The target is peptidylprolyl isomerase: MKLLYLLPFLLSSAVAADLQIETVHAVQCDTTAQAGDLVSVHYSGFLEDGTKFDSSYDRNSPLSFKLGSGQVIKGWDQGIVGMCPGEKRKLTIPPELGYGSRGIGPIPANAVLIFDTELVDIAGLPKDEL

The starting nanobody, numbered sequentially along its chain: QLQLVESGGGLVQAGGSLRLSCTASGSDQYMGWFRQGPGKEREFVASIRTSSGSTYYADSVKGRFTISRDNAKNTLYLQMNSLKSEDTAVYYCAAFRLGVRESAIDHWGKGTRVTVSS

The predicted pose of the binder on its target:
Amino acid sequence: MKLLYLLPFLLSSAVAADLQIETVHAVQCDTTAQAGDLVSVHYSGFLEDGTKFDSSYDRNSPLSFKLGSGQVIKGWDQGIVGMCPGEKRKLTIPPELGYGSRGIGPIPANAVLIFDTELVDIAGLPKDEL
Amino acid sequence: QLQLVESGGGLVQAGGSLRLSCTASGSDQYMGWFRQGPGKEREFVASIRTSSGSTYYADSVKGRFTISRDNAKNTLYLQMNSLKSEDTAVYYCAAFRLGVRESAIDHWGKGTRVTVSS
């Protein structure tokens, strides 16, 4: 225990602030989601211990929002940019890009959040190409 | 539009109890209570997941506060026991989803004031 206090100088704290984006299912498309787009996203949200706290699949209804507008947590506004419809990403979101030092619902203070996301649609895209 | 109306606030002595009510015209994935104390940011207090009835509490109120919901009346309750001076705040009812920023939650009540005196 005391040894951990003797190593506070490591720069590991800067790494903890990073959004991590992992492509789970890649899709090629001509037009990707960009800031300002109205997007529809399916998701499942987990705490670091694997506890699922939410899923749009359980409601059979994706969440629609204007990407990059602050309607969703910062980790989503950053992590969904560039997705093709049908693409799946796993987002590991540090607290400052999530709900920060405050908890909400099942999410405790200073929580790292893990989201499995699927871009379902970008409003206004021609759908016959997919 | 979803409408939320809180009631039941008031002045209460430390150690006392108070029950807040929120009448809602609808619901969302979570229904819950938030509070804003003097000079503080609004903070989460308690919520219910509407699909399962699972309840969640901030550490500061766990064991003292109980959230419940009457689905037939679309009414959310917060039973507050063993009140402390730090529970003094305006209490807000909200309907929300996770993934959405607290600042982007657009369905709040106007709040009901709770003052805990020593």
């Amino acid at each position: 225990m005391k040894l951990l206090y003797l190593l506070p100088f490591l720069l590991s704290s800067a790494v903890a602030a990073d959004l991590q984006i992992e492509t789970v299912h890649a899709v090629q498309c001509d037009t990707t989601a960009q800031a300002g787009d109205l997007v529809s996203v399916h998701y499942s949200g987990f705490l670091e211990d694997g506890t699922k706290f939410d899923s749009s699949y359980d409601r059979n209804s994706p969440l629609s929002f204007k990407l990059g507008s602050g309607q969703v947590i910062k980790g989503w506004d950053q992590g969904i940019v560039g997705m093709c419809p049908g693409e799946k990403r796993k987002l590991t979101i540090p607290p400052e890009l999530g709900y920060g030092s405050r908890g909400i619902g099942p999410i405790p203070a200073n929580a790292v959040l893990i989201f499995d996301t699927e871009l379902v649609d970008i409003a206004g895209l021609p759908k016959d190409e997919l | 539009q979803l409408q939320l109306v809180e009631s039941g606030g008031g002045l209460v002595q430390a150690g006392g109890s108070l029950r807040l009510s929120c009448t809602a015209s609808g619901s969302d994935q979570y229904m819950g209570w938030f509070r804003q104390g003097p000079g503080k940011e609004r903070e989460f207090v308690a919520s219910i997941r509407t699909s399962s009835g699972s309840t969640y509490y901030a550490d500061s109120v766990k064991g003292r506060f109980t959230i419940s919901r009457d689905n037939a009346k679309n009414t959310l309750y917060l039973q507050m026991n063993s009140l402390k001076s730090e529970d003094t705040a305006v209490y807000y009812c909200a309907a929300f989803r996770l993934g959405v920023r607290e600042s982007a939650i657009d369905h709040w009540g106007k709040g009901t004031r709770v003052t805990v005196s020593s």

Every structure and outcome here is a computed prediction, plausible but untested by experiment.

## Step 1: G99->V/V100->I

Q: Binder G99 and V100 both form backbone hydrogen bonds to target Y99, and G99 also bonds to the backbone of target I73. What happens when G99->V/V100->I enlarges both?

A: The pair is expected to enhance affinity and becomes the incumbent, the design on which the next mutation is made. V99 keeps its backbone bonds and nestles against target Y43, L63, V72, W76 and F115, while I100 only grazes the target. Filling that hydrophobic pocket probably helps, though this step cannot separate the two mutations.

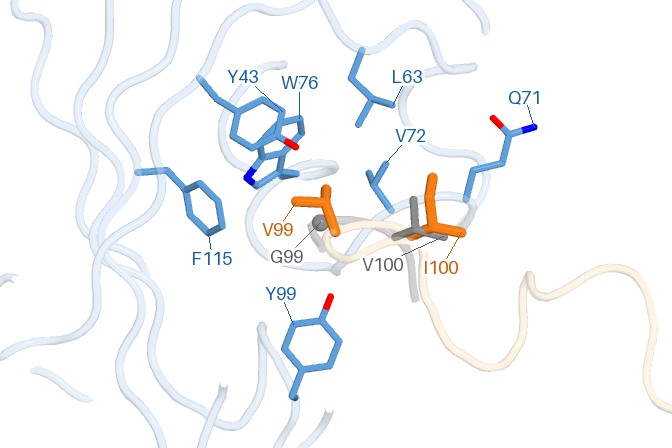
G99->V/V100->I, with old side chains gray, new ones orange, and target residues including Y43, W76 and F115 blue. Each close-up shows one of several predicted models, with close polar atoms joined by dashes; only those that persist from model to model count as bonds in the text.

## Step 2: R49->W/Y56->L

Q: Binder R49 lies near the like-charged target R59, and binder Y56 rests on target G105 and P106. How does R49->W/Y56->L fare?

A: It is a large predicted loss, and the incumbent stays. No reliable binding arrangement emerges, and either mutation could be responsible.

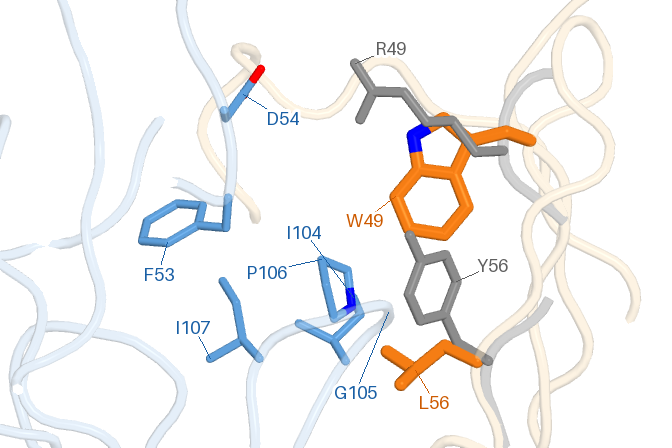
R49->W/Y56->L laid onto the incumbent's pose, near target F53, D54, G105 and P106.

## Step 3: Y56->G

Q: Suppose Y56->G removes the binder's ring from target G105 and P106. What follows?

A: The variant is inferior by the score and is dropped. G56 scarcely reaches target G105, suggesting that the ring supplies useful packing against this loop.

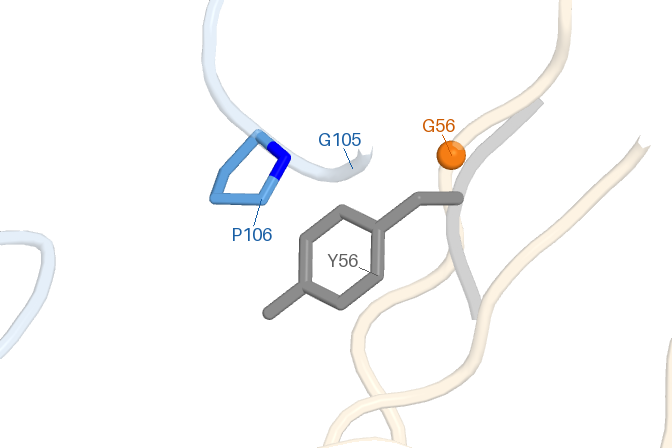
Y56->G beside target G105 and P106.

## Step 4: Y56->L

Q: What if Y56->L alone replaces that ring, against target G105 and P106, with a branched hydrophobic side chain?

A: This is expected to reduce affinity greatly, so Y56 stays. The binder cannot be placed with confidence. Since glycine costs less, leucine's shape may fit poorly where a flat ring lies against proline, but no contacts confirm this.

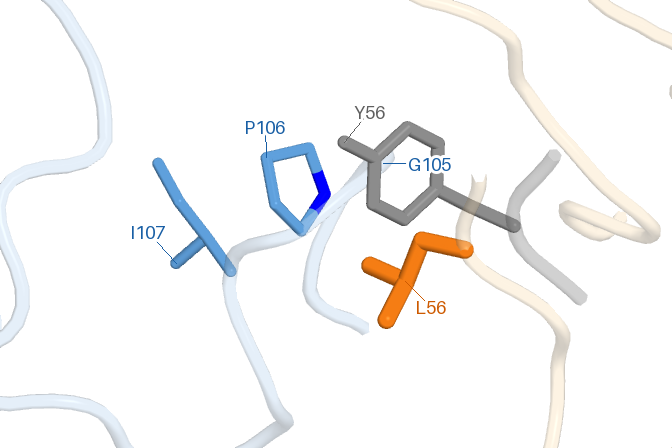
Y56->L beside target G105, P106 and I107.

## Step 5: R101->E

Q: Binder R101 touches target G70, V72 and I73, shares a backbone hydrogen bond with target Q71, and sits near target K74. What does reversing its charge with R101->E do?

A: It brings a predicted gain and joins the incumbent. E101 keeps the Q71 bond and V72 contact, while binder I100 gains a backbone bond to target Y99. Relief of repulsion from the positive K74 probably outweighs the lost packing, although no salt bridge to it appears.

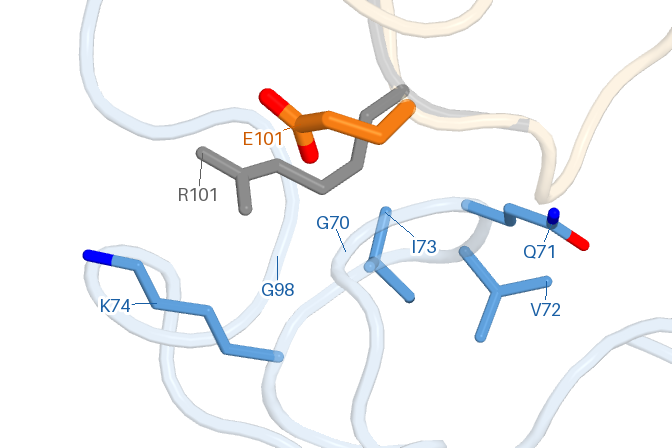
R101->E near target Q71, V72 and K74.

## Step 6: L98->W/E102->D

Q: Binder L98 lies against target F53, P106 and I107, while binder E102 just brushes target R102. What comes of L98->W/E102->D?

A: The pair is far inferior by the score and is discarded. It yields no dependable model of the complex. Tryptophan may be too bulky for leucine's place, but the shortened acidic side chain could also contribute.

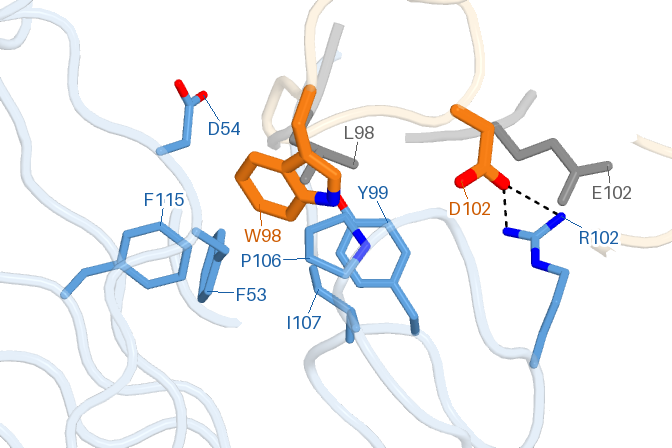
L98->W/E102->D with target F53, R102, P106 and I107.

## Step 7: I100->L

Q: The backbone of binder I100 hydrogen bonds to target Y99. Does moving the side chain's branch with I100->L matter?

A: The result is a predicted loss, and I100 remains. L100 reaches target L63, and binder R97 and E101 add contacts too. These additions do not explain the outcome.

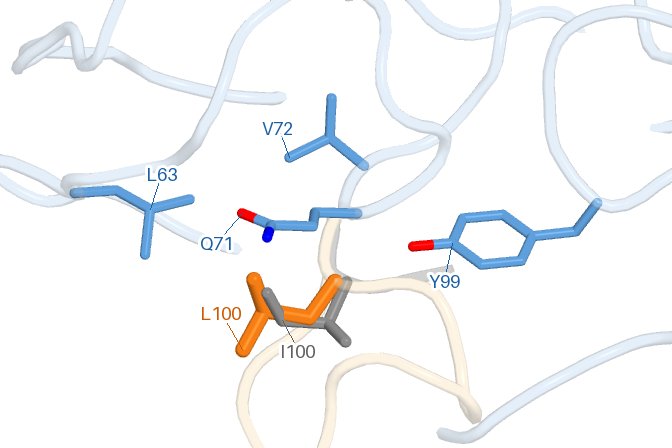
I100->L near target L63, Q71, V72 and Y99.

## Step 8: Y30->F

Q: Binder Y30 leans on target P106. What is the effect of removing its hydroxyl with Y30->F?

A: The mutation is expected to enhance affinity and is carried forward. F30 still meets P106, while binder L98 gains a backbone bond to target Y43 and packing against target Y99. The ring alone seems sufficient, and the benefit may come from better seating of the binder loop carrying L98.

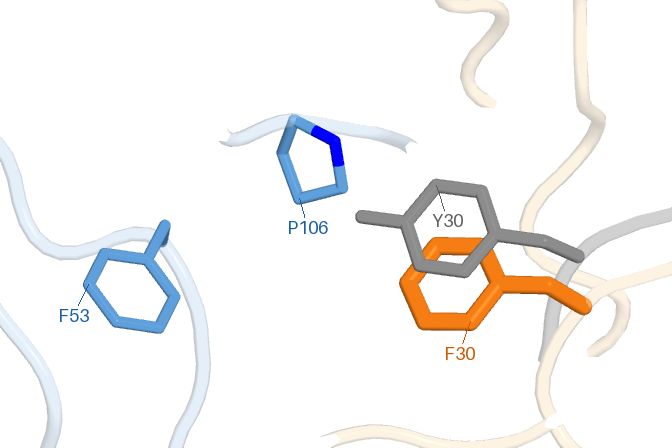
Y30->F beside target F53 and P106.

## Step 9: V99->G

Q: Binder V99 contacts target Y43, I73, W76 and F115, with backbone bonds to target I73 and Y99. What happens when V99->G restores the starting residue?

A: A large predicted loss follows, so V99 is retained. Glycine keeps both backbone bonds but gives up the pocket contacts. With position 99 now isolated, the valine side chain looks important, probably because it buries hydrophobic surface.

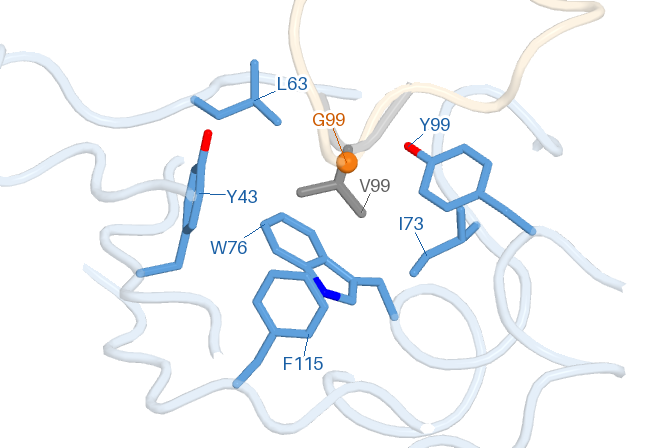
V99->G among target Y43, I73, W76 and F115.

## Step 10: R49->E

Q: In the incumbent, binder R49 forms a salt bridge with target D54 and a hydrogen bond to the backbone of target F53. How does R49->E compare?

A: It is inferior by the score and is set aside. E49 finds no lasting contact, and binder L98 loses its hold on target Y43 and Y99. Glutamate cannot donate arginine's hydrogen bonds and is probably repelled by D54.

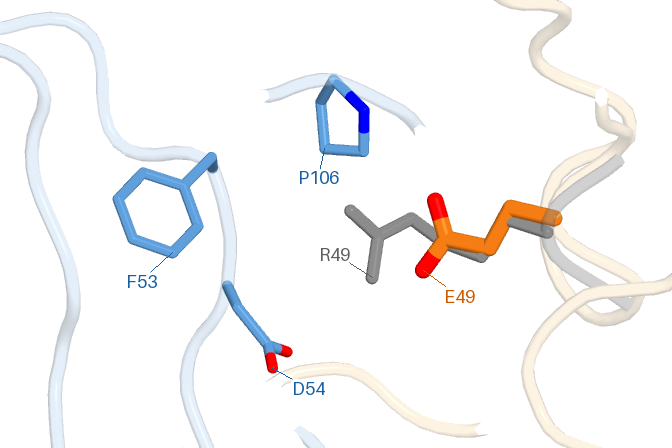
R49->E near target F53, D54 and P106.

## Step 11: L98->K

Q: Binder L98 sits among target F53, Y99, P106 and I107, its backbone bonded to target Y43. What does L98->K bring?

A: Lysine is expected to reduce affinity sharply, leaving the incumbent unchanged. The prediction settles on no trustworthy placement. A likely reason is the cost of burying a charge among largely nonpolar side chains.

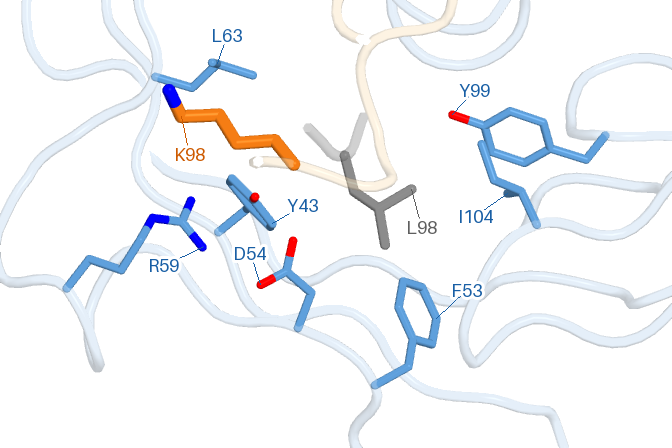
L98->K with target Y43, F53 and Y99.

## Step 12: I100->N

Q: Binder I100 engages target Y99 through its backbone. What if I100->N makes the side chain polar?

A: That gives a predicted loss and is not kept. The backbone bond survives and binder V99 adds a contact with target V72, so the contacts offer no clear cause.

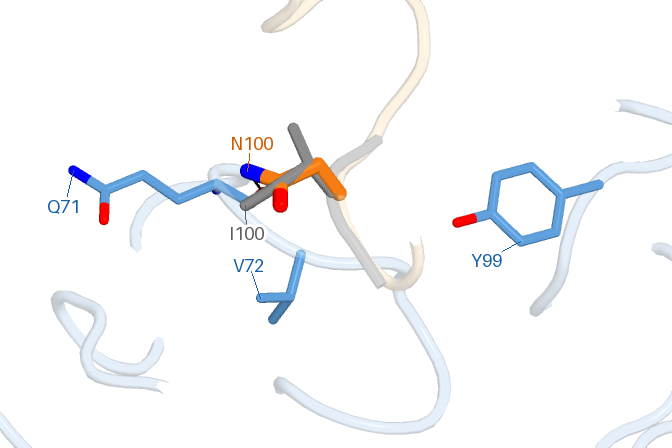
I100->N beside target Q71, V72 and Y99.

## Step 13: I100->P

Q: With that same bond between binder I100 and target Y99 in place, how does I100->P turn out?

A: Proline is far inferior by the score, and the incumbent stands. The bond persists, but binder L98 exchanges its contacts with target Y43 and Y99 for target I104, and binder E41 loses its salt bridge to target R102. Proline's constrained backbone may reshape the loop and shift the binder.

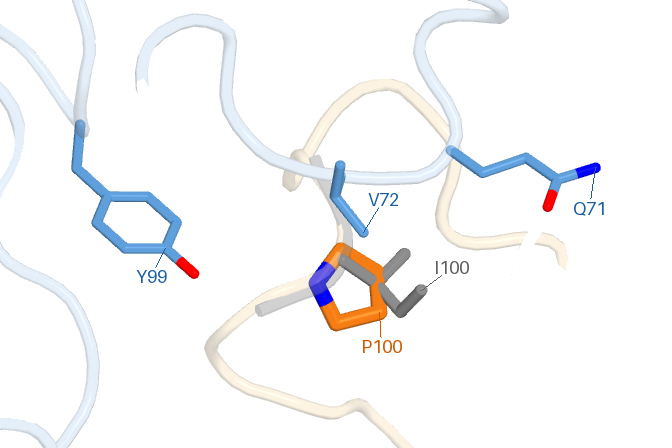
I100->P beside target Q71, V72 and Y99.

## Step 14: I100->L

Q: Binder I100 still bonds to target Y99. What does I100->L do now that the incumbent carries F30?

A: It is about level by the score, and I100 stays. L100 keeps the backbone bond, and binder E101 adds contact with target I73. The contrast with step 7 suggests that leucine's effect depends on the surrounding design, or reflects uncertainty in the prediction.

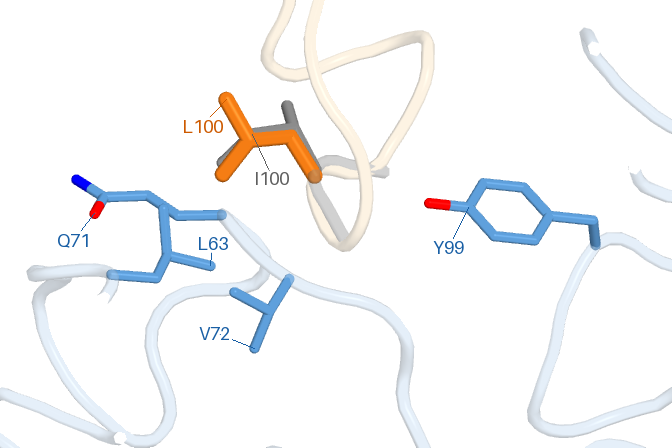
I100->L with target L63, Q71, V72 and Y99.

## Step 15: V99->M

Q: Binder V99 occupies the pocket lined by target Y43, I73, W76 and F115. What results from lengthening it with V99->M?

A: Methionine is expected to reduce affinity and is not adopted. It reaches target F53, L63 and Y99 as well, but binder L98 and I100 lose their backbone bonds to target Y43 and Y99, respectively. The extra bulk may push these neighbors out of position.

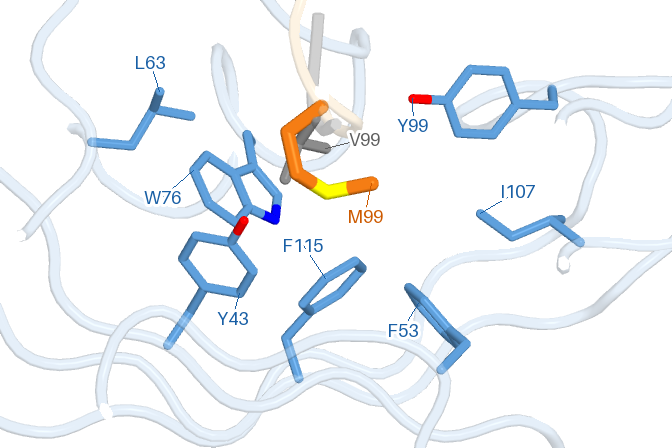
V99->M among target Y43, F53, L63, W76 and F115.

## What the predictions favor

The best design carries Y30->F/G99->V/V100->I/R101->E: QLQLVESGGGLVQAGGSLRLSCTASGSDQFMGWFRQGPGKEREFVASIRTSSGSTYYADSVKGRFTISRDNAKNTLYLQMNSLKSEDTAVYYCAAFRLVIEESAIDHWGKGTRVTVSS

It is far superior to the start by the score, and its interface is predicted with confidence.

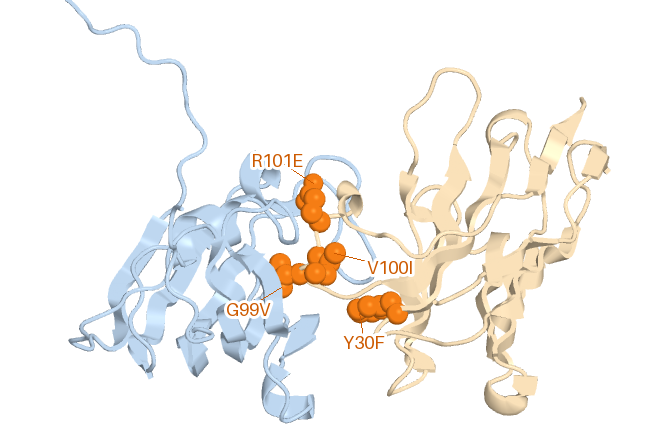
The final complex, with the target pale blue, the binder pale orange, and side chains changed from the start as orange spheres.

The predictions favor a binder loop, positions 98 to 101, that combines hydrophobic packing with backbone hydrogen bonds to target Y43, Q71, I73 and Y99. Valine at 99 suits the aromatic pocket better than glycine or methionine, with leucine beside it at 98. Isoleucine is the safest choice at 100, where leucine at best ties. At 101, near target K74, glutamate is preferred to arginine.

Around this loop, the predictions favor aromatic rings at binder 30 and 56 against target P106, and arginine at binder 49 facing target D54. Binder F34, F44 and F96 cover target I104, though no step tests them.

In the binder, the predictions argue against lysine at 98, proline or asparagine at 100, glutamate at 49, and glycine or leucine at 56. Tryptophan at 49 or 98 is suspect, but appears only in paired mutations. Overall, they favor side chains that match the local charge and fill the pocket while leaving the loop's backbone bonds intact.